Shaping a nanobody against a Trichinella CDGSH protein

An aspartate juts from a loop of the target, CDGSH iron-sulfur domain-containing protein 1 from Trichinella, between a short helix and a patch of hydrophobic strand residues. The binder facing it is a nanobody. All structures and changes in binding described here come from computation rather than experiment.

Target: MPTFMDIARDFFIFVVGTCTGYLISKSTELGSKKEQLVNLSIEKESAKIVHSVDIEDIGELKAYCRCWRSKSFPFCDGSHTDHNINTGDNVGPLIVKRSP

Starting nanobody: EVQLVESGGGLVQPGGSLRLSCAASGFTYSADNESWVRQAPGKGLEWVSYISYDGGYINYADSVKGRFTISRDNSKNTLYLQMNSLRAEDTASYYCAREDYSRGGEMVWGQGTLVTVSS

Folding the sequences together gives this model.
Amino acid sequence: MPTFMDIARDFFIFVVGTCTGYLISKSTELGSKKEQLVNLSIEKESAKIVHSVDIEDIGELKAYCRCWRSKSFPFCDGSHTDHNINTGDNVGPLIVKRSP
Amino acid sequence: EVQLVESGGGLVQPGGSLRLSCAASGFTYSADNESWVRQAPGKGLEWVSYISYDGGYINYADSVKGRFTISRDNSKNTLYLQMNSLRAEDTASYYCAREDYSRGGEMVWGQGTLVTVSS
């Protein structure tokens, strides 16, 4: 026959388990906030990253990074290919070209 | 019809060298962005190297940096991968891939050439 102490202990364990699960869920949400950043590592000392290109400097064709992983940012260096292979993503460069 | 054909694979001892070629035909531009990608037996794809259409931007995976050299001869429409100081872990099928800019950057793949590094 369960005593009052048995019932109180079981209720306490249930409450602690429920609160612990809730807190873990909240921590998981907070811990994932960094994953929403687009620019993880490029020129983080700058308040904002802006590049401009004169049309005269493009020549026949230029490829610009849209994956934010290029070591030669803002120019494409193929890093999007490695990223896509590893993650299943579909990002590619911006191609600016003269019509043939 | 666009086509990429790799050649130059084979059996080589550790420490040896090979040069892979990738002949392109049917493409609108004389050059596009091009890559080498490899697949070891039983493993997934691993990007190896990249060269931009103008040759101005070249990148390598850390695992091959200093040992492999990508290059291109636009007059022959051919991409190369010079592989030096080969190791057993370089054993893989090597594929060239080209982003066909006349078709919105569609990836075109060759059929691959096998490189086996074994004593």

Numbering runs sequentially along each chain, not by an antibody scheme. The aspartate is Asp77. Every replacement is in the binder, and each mutant is built on and compared with the running best, initially the starting design.

Q: What does Tyr57Met do in CDR2?

A: It is predicted to be harmless, but is not kept. Tyrosine lies against the target's Ser72, Phe75 and Asp77, while methionine holds only Ser72. Binder Tyr53 also loses its hydrogen bond to the backbone of target Lys62. These lost contacts appear to matter little.

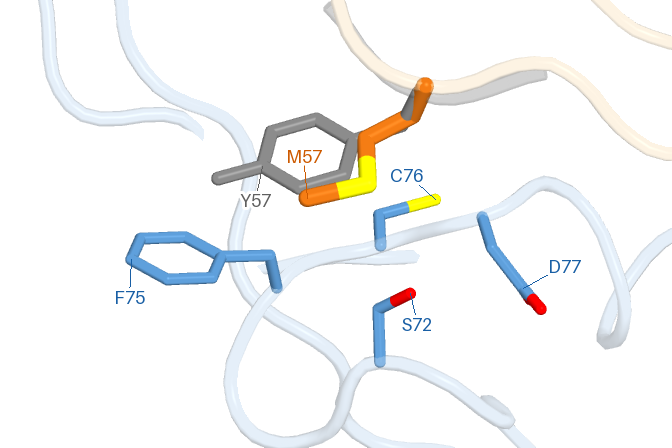
Tyr57Met beside target Ser72, Phe75 and Asp77, with the old side chain gray, the new one orange and target residues blue. Here and below, any dashes link polar atoms that lie close in one sampled model; the discussion ignores those that don't recur across predictions.

Q: How does Tyr53Lys/Asn59Ile/Tyr101His fare?

A: It is a far poorer predicted binder, with no reliable pose. The original tyrosines cover the target's Leu61, Lys62 and Ile95, and Asn59 hydrogen-bonds to target Asp77. Isoleucine's side chain cannot make that bond, though no single replacement can be blamed.

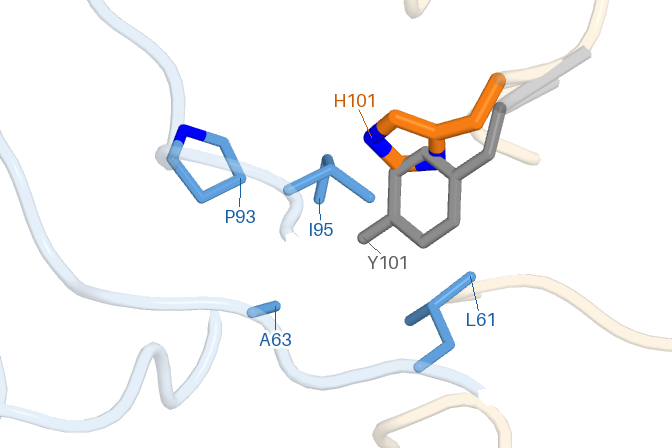
Tyr101His near target Leu61 and Ile95, overlaid on the earlier pose.

Q: What about Asn33Tyr/Tyr50Trp/Glu99Ser?

A: This mutant is predicted to bind more weakly, and its placement is uncertain. Tyr50 normally rests on the target's Cys76, Asp77 and Gly78, and Glu99 hydrogen-bonds to target His80. Larger rings may crowd the site, or serine may fall short of the histidine.

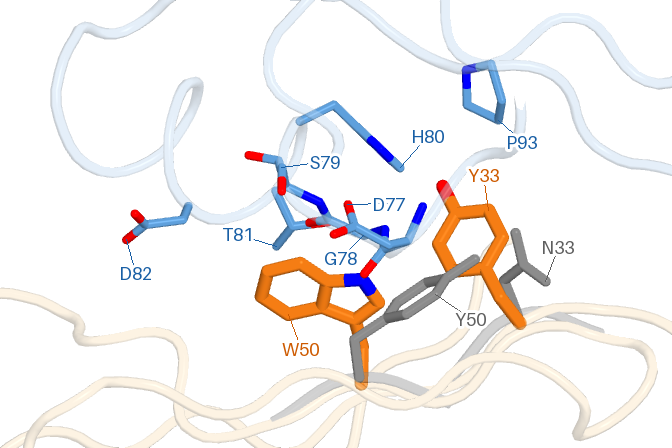
Tyr50Trp and Asn33Tyr near target Asp77, Gly78 and Pro93, overlaid on the earlier pose.

Q: What follows from Tyr50Asp/Asn59His/Glu99Thr?

A: The modelled interface deteriorates, leaving no trustworthy pose. The residues facing the target's Asp77, Gly78 and His80 change together. A carboxylate replacing the ring beside Asp77 could be repelled, but that effect is not isolated.

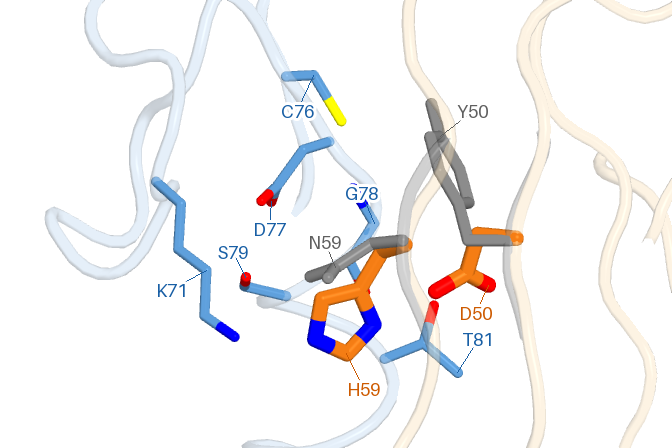
Tyr50Asp and Asn59His near target Asp77 and Gly78, overlaid on the earlier pose.

Q: What happens with Tyr50His alone?

A: Predicted binding is about the same, so tyrosine stays. Histidine gives up the target's Cys76 but still covers Asp77 and Gly78. Glycine leaves the loop backbone exposed, and a smaller flat ring seems able to lie on it adequately.

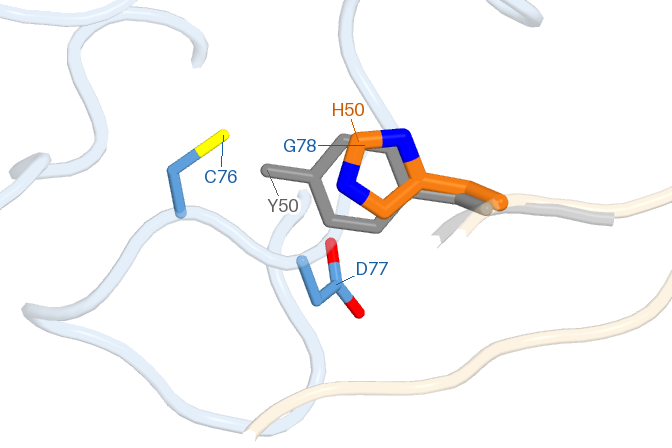
Tyr50His against target Cys76, Asp77 and Gly78.

Q: What does Ser35Asn do in CDR1?

A: The mutant is predicted to bind more tightly and becomes the running best. Serine only grazes Thr81 in the target's helix, whereas the longer asparagine settles against it, plausibly filling a small gap. The gain comes despite binder Tyr53 losing its bond to the target's Lys62 backbone.

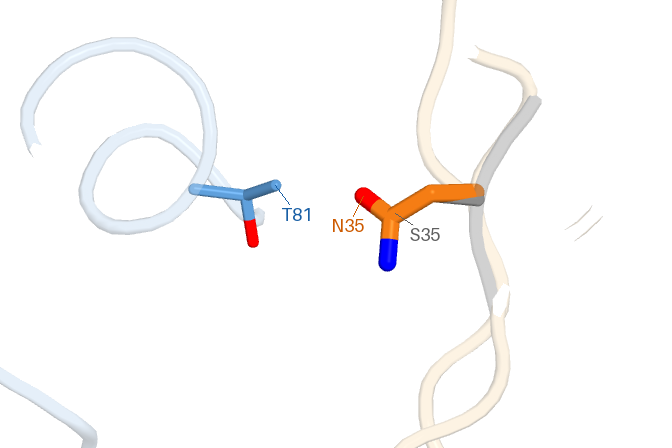
Ser35Asn beside target Thr81.

Q: And Ala31Asp, in the same loop?

A: It is predicted to be helpful and is carried forward. Alanine has no lasting contact, while aspartate forms a salt bridge with Lys97 on a target strand. Binder Asn59 also gains a hydrogen bond to the target's Asp77 backbone, while binder Tyr29 and Tyr53 leave target Lys97 and Lys62, respectively. The benefit may therefore extend beyond the charge pair.

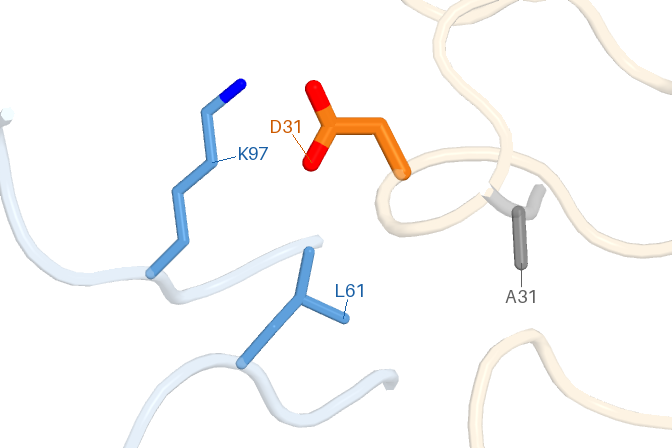
Ala31Asp near target Leu61 and Lys97, with the old binder overlaid on the new pose.

Q: How does Asn35Gly/Tyr50Phe/Asn59Asp compare?

A: It is predicted to bind much more weakly, and no dependable pose emerges. Glycine removes the side chain that meets target Thr81, and phenylalanine lacks tyrosine's hydroxyl. Asn59 had been hydrogen-bonding to the target's Asp77 and Ser79; aspartate cannot donate such bonds and brings a like charge, making it one plausible culprit.

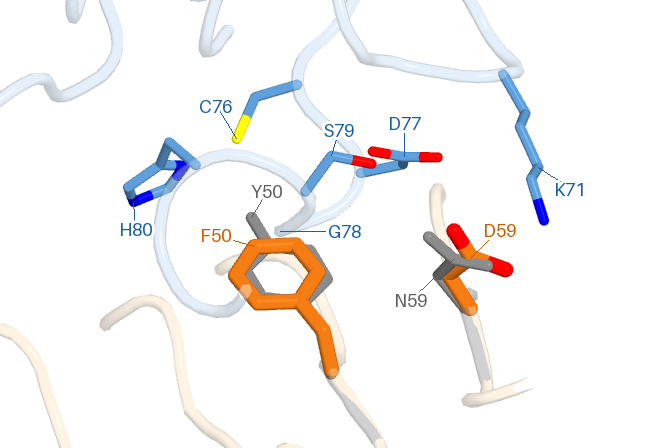
Asn59Asp and Tyr50Phe near target Asp77, Gly78 and Ser79, overlaid on the earlier pose.

Q: What comes of Tyr53Ser/Tyr57Glu/Met107Ser?

A: The modelled interface deteriorates sharply, and the binder cannot be placed with confidence. Gone are the rings on the target's Leu61, Ser72 and Phe75, along with a methionine that brushes target Thr81. Lost hydrophobic cover, or another acid near Asp77, could be responsible.

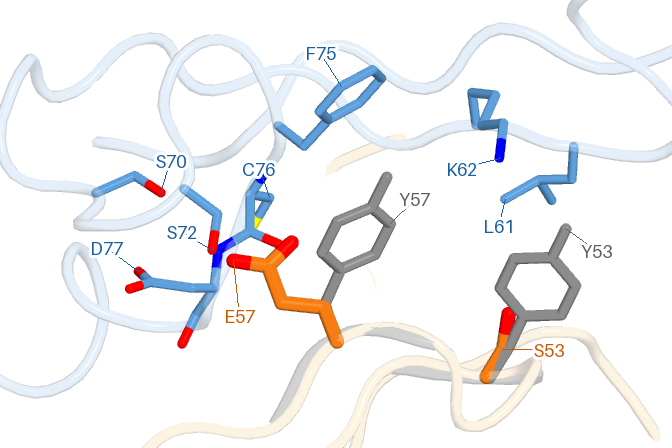
Tyr57Glu and Tyr53Ser near target Leu61, Phe75 and Asp77, overlaid on the earlier pose.

Q: What is the effect of Tyr50Gln?

A: This lone replacement is predicted to be very harmful, with no convincing pose. Glutamine is polar, like the tolerated histidine, but is flexible and has no ring. The target's stretch from Cys76 to Gly78 may need a rigid, flat partner.

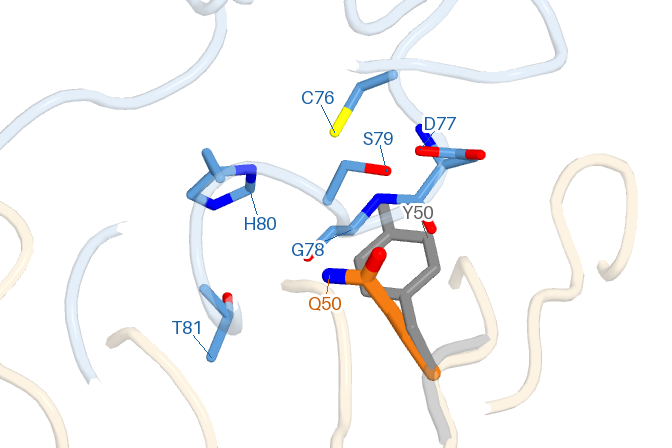
Tyr50Gln near target Cys76, Asp77 and Gly78, overlaid on the earlier pose.

Q: How does Tyr57Val turn out?

A: Predicted binding hardly changes, and the running best stands. Valine trades the target's Ser72 and Phe75 for Asp77, while binder Asn35 slips off target Thr81. Position 57 again seems not to need a ring.

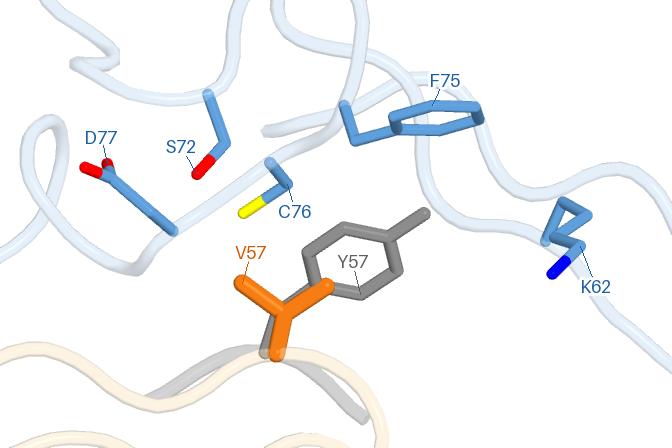
Tyr57Val among target Ser72, Phe75 and Asp77.

Q: What about Asn35Ser/Ser52Leu/Tyr101Phe?

A: The result is a much poorer predicted binder whose pose is unresolved. Serine undoes the earlier gain at target Thr81, leucine adds bulk where there was no stable contact, and the ring on target Ile95 loses its hydroxyl. The earlier contacts do not reveal why the drop is so large.

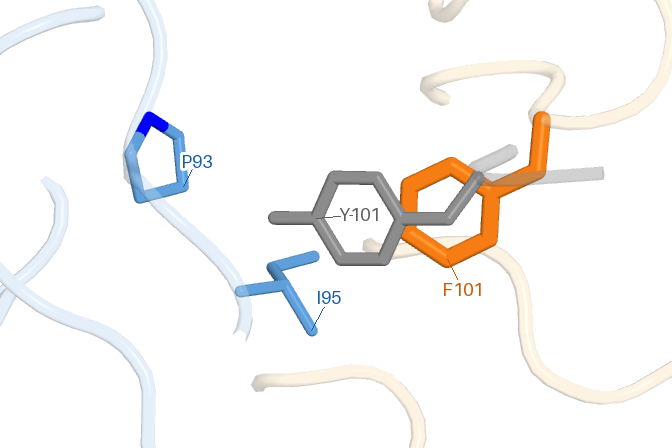
Tyr101Phe near target Pro93 and Ile95.

Q: What does Asp31Glu change?

A: The replacement is predicted to be neutral, and aspartate remains. Glutamate loses the salt bridge to target Lys97 but lies against target Leu61. One contact may offset the other, so the bridge itself does not look essential.

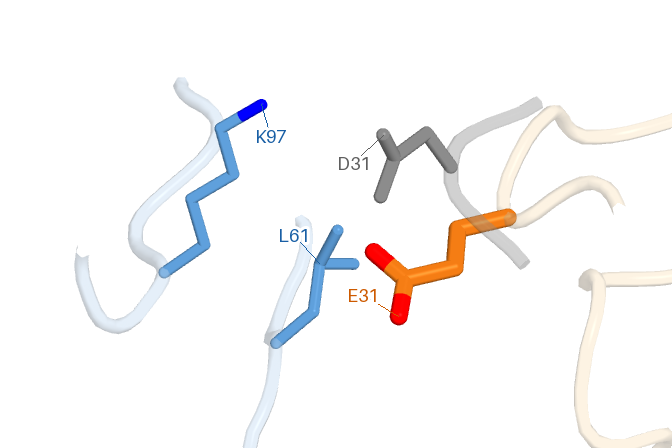
Asp31Glu near target Leu61 and Lys97.

Q: How does Tyr53Phe/Tyr57Asn/Asn59Arg perform?

A: It is predicted to bind more weakly. Arginine makes a salt bridge with target Asp77 and keeps a hydrogen bond to Ser79, but loses the bond to Asp77's backbone. Phe53 no longer holds target Leu61, and Asn57 only skims target Ser72, Phe75 and Cys76. The new charge pair apparently cannot repay these combined losses.

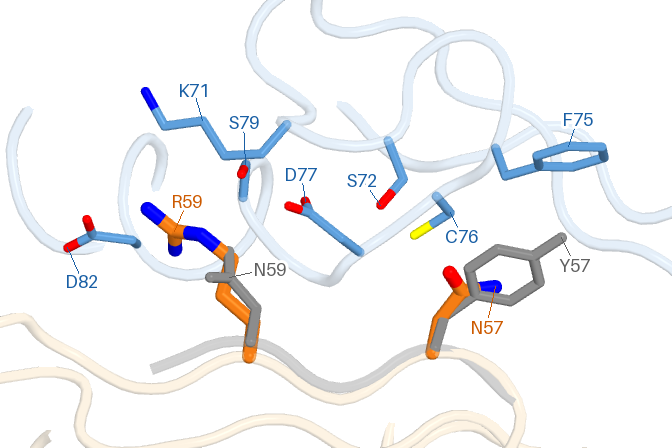
Asn59Arg and Tyr57Asn near target Ser72, Phe75, Asp77 and Ser79.

Q: What does Asn33Pro/Tyr57Met/Glu106Lys bring?

A: The modelled interface improves, and this becomes the running best. Methionine lies on the target's Ser72 and Asp77 instead of Ser72 and Phe75. Binder Glu99 gains a hydrogen bond to target Thr81, while Tyr53 loses its bond to the target's Leu61 backbone. Neither Pro33 nor Lys106 makes a lasting contact, and Tyr57Met alone was neutral earlier. Loop shape or overall charge might contribute, but the credit belongs to the set.

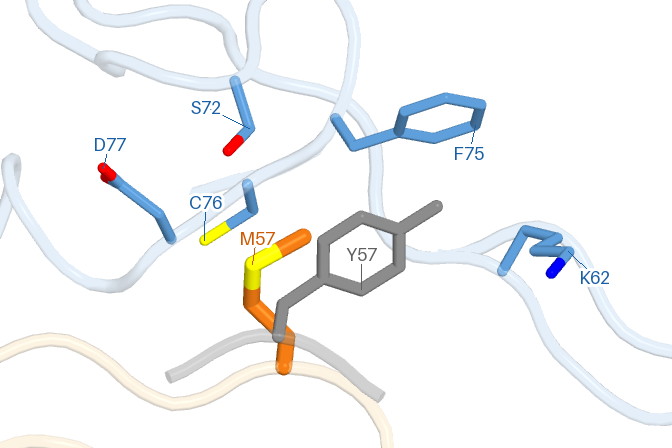
Tyr57Met among target Ser72, Phe75 and Asp77.

Q: What happens with Tyr50Leu?

A: It is a far poorer predicted binder and is dropped. Leucine merely grazes the target's Asp77, Gly78 and Ser79. Binder Tyr53 also leaves target Leu61, and Glu99 loses its bond to target Thr81. Hydrophobic bulk seems no substitute for a flat ring, which may seat the whole binder.

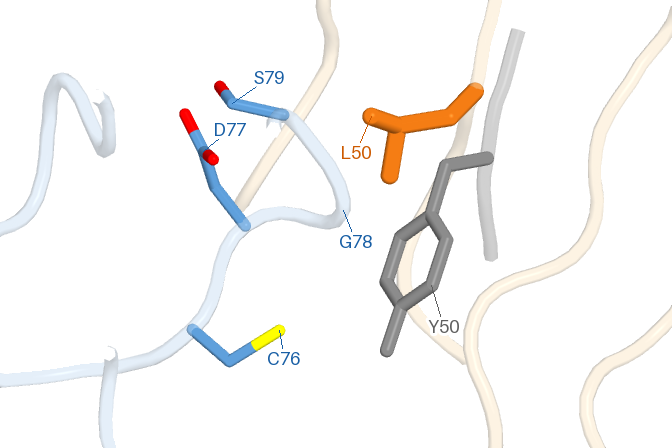
Tyr50Leu beside target Asp77, Gly78 and Ser79.

The best design overall carries Ala31Asp/Asn33Pro/Ser35Asn/Tyr57Met/Glu106Lys. It is predicted to bind much more tightly than the start, with moderate confidence in its modelled interface.

Final nanobody: EVQLVESGGGLVQPGGSLRLSCAASGFTYSDDPENWVRQAPGKGLEWVSYISYDGGMINYADSVKGRFTISRDNSKNTLYLQMNSLRAEDTASYYCAREDYSRGGKMVWGQGTLVTVSS

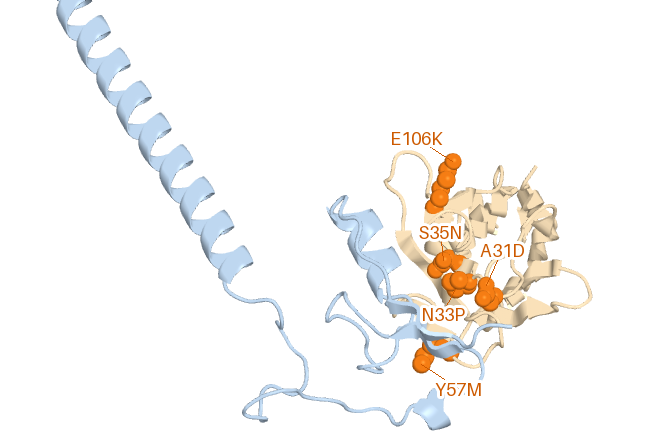
The final complex, with the target pale blue, the binder pale orange and the changed side chains as orange spheres.

Q: What does this target want from a binder?

A: The predictions favor a flat ring at binder position 50, tyrosine or histidine, over the target's Asp77 and Gly78. Beside it, Asn59 supplies hydrogen bonds to Asp77. Along the target's helix, the favored design has asparagine at 35 near Thr81, Glu99 bonding to His80 and Thr81, and framework Val37 and Trp47 covering Ile85, Thr81 and Asp82. On the strands, an acid at 31 suits the area around Lys97 and Leu61, while Tyr53 and Tyr101 cover Leu61 and Ile95. Position 57 accepts tyrosine, methionine or valine.

The predictions argue most clearly against glutamine or leucine at 50. They also discourage adding acids beside Asp77 or replacing binder Tyr53, Asn59, Glu99 and Tyr101, though that evidence comes only from combined replacements.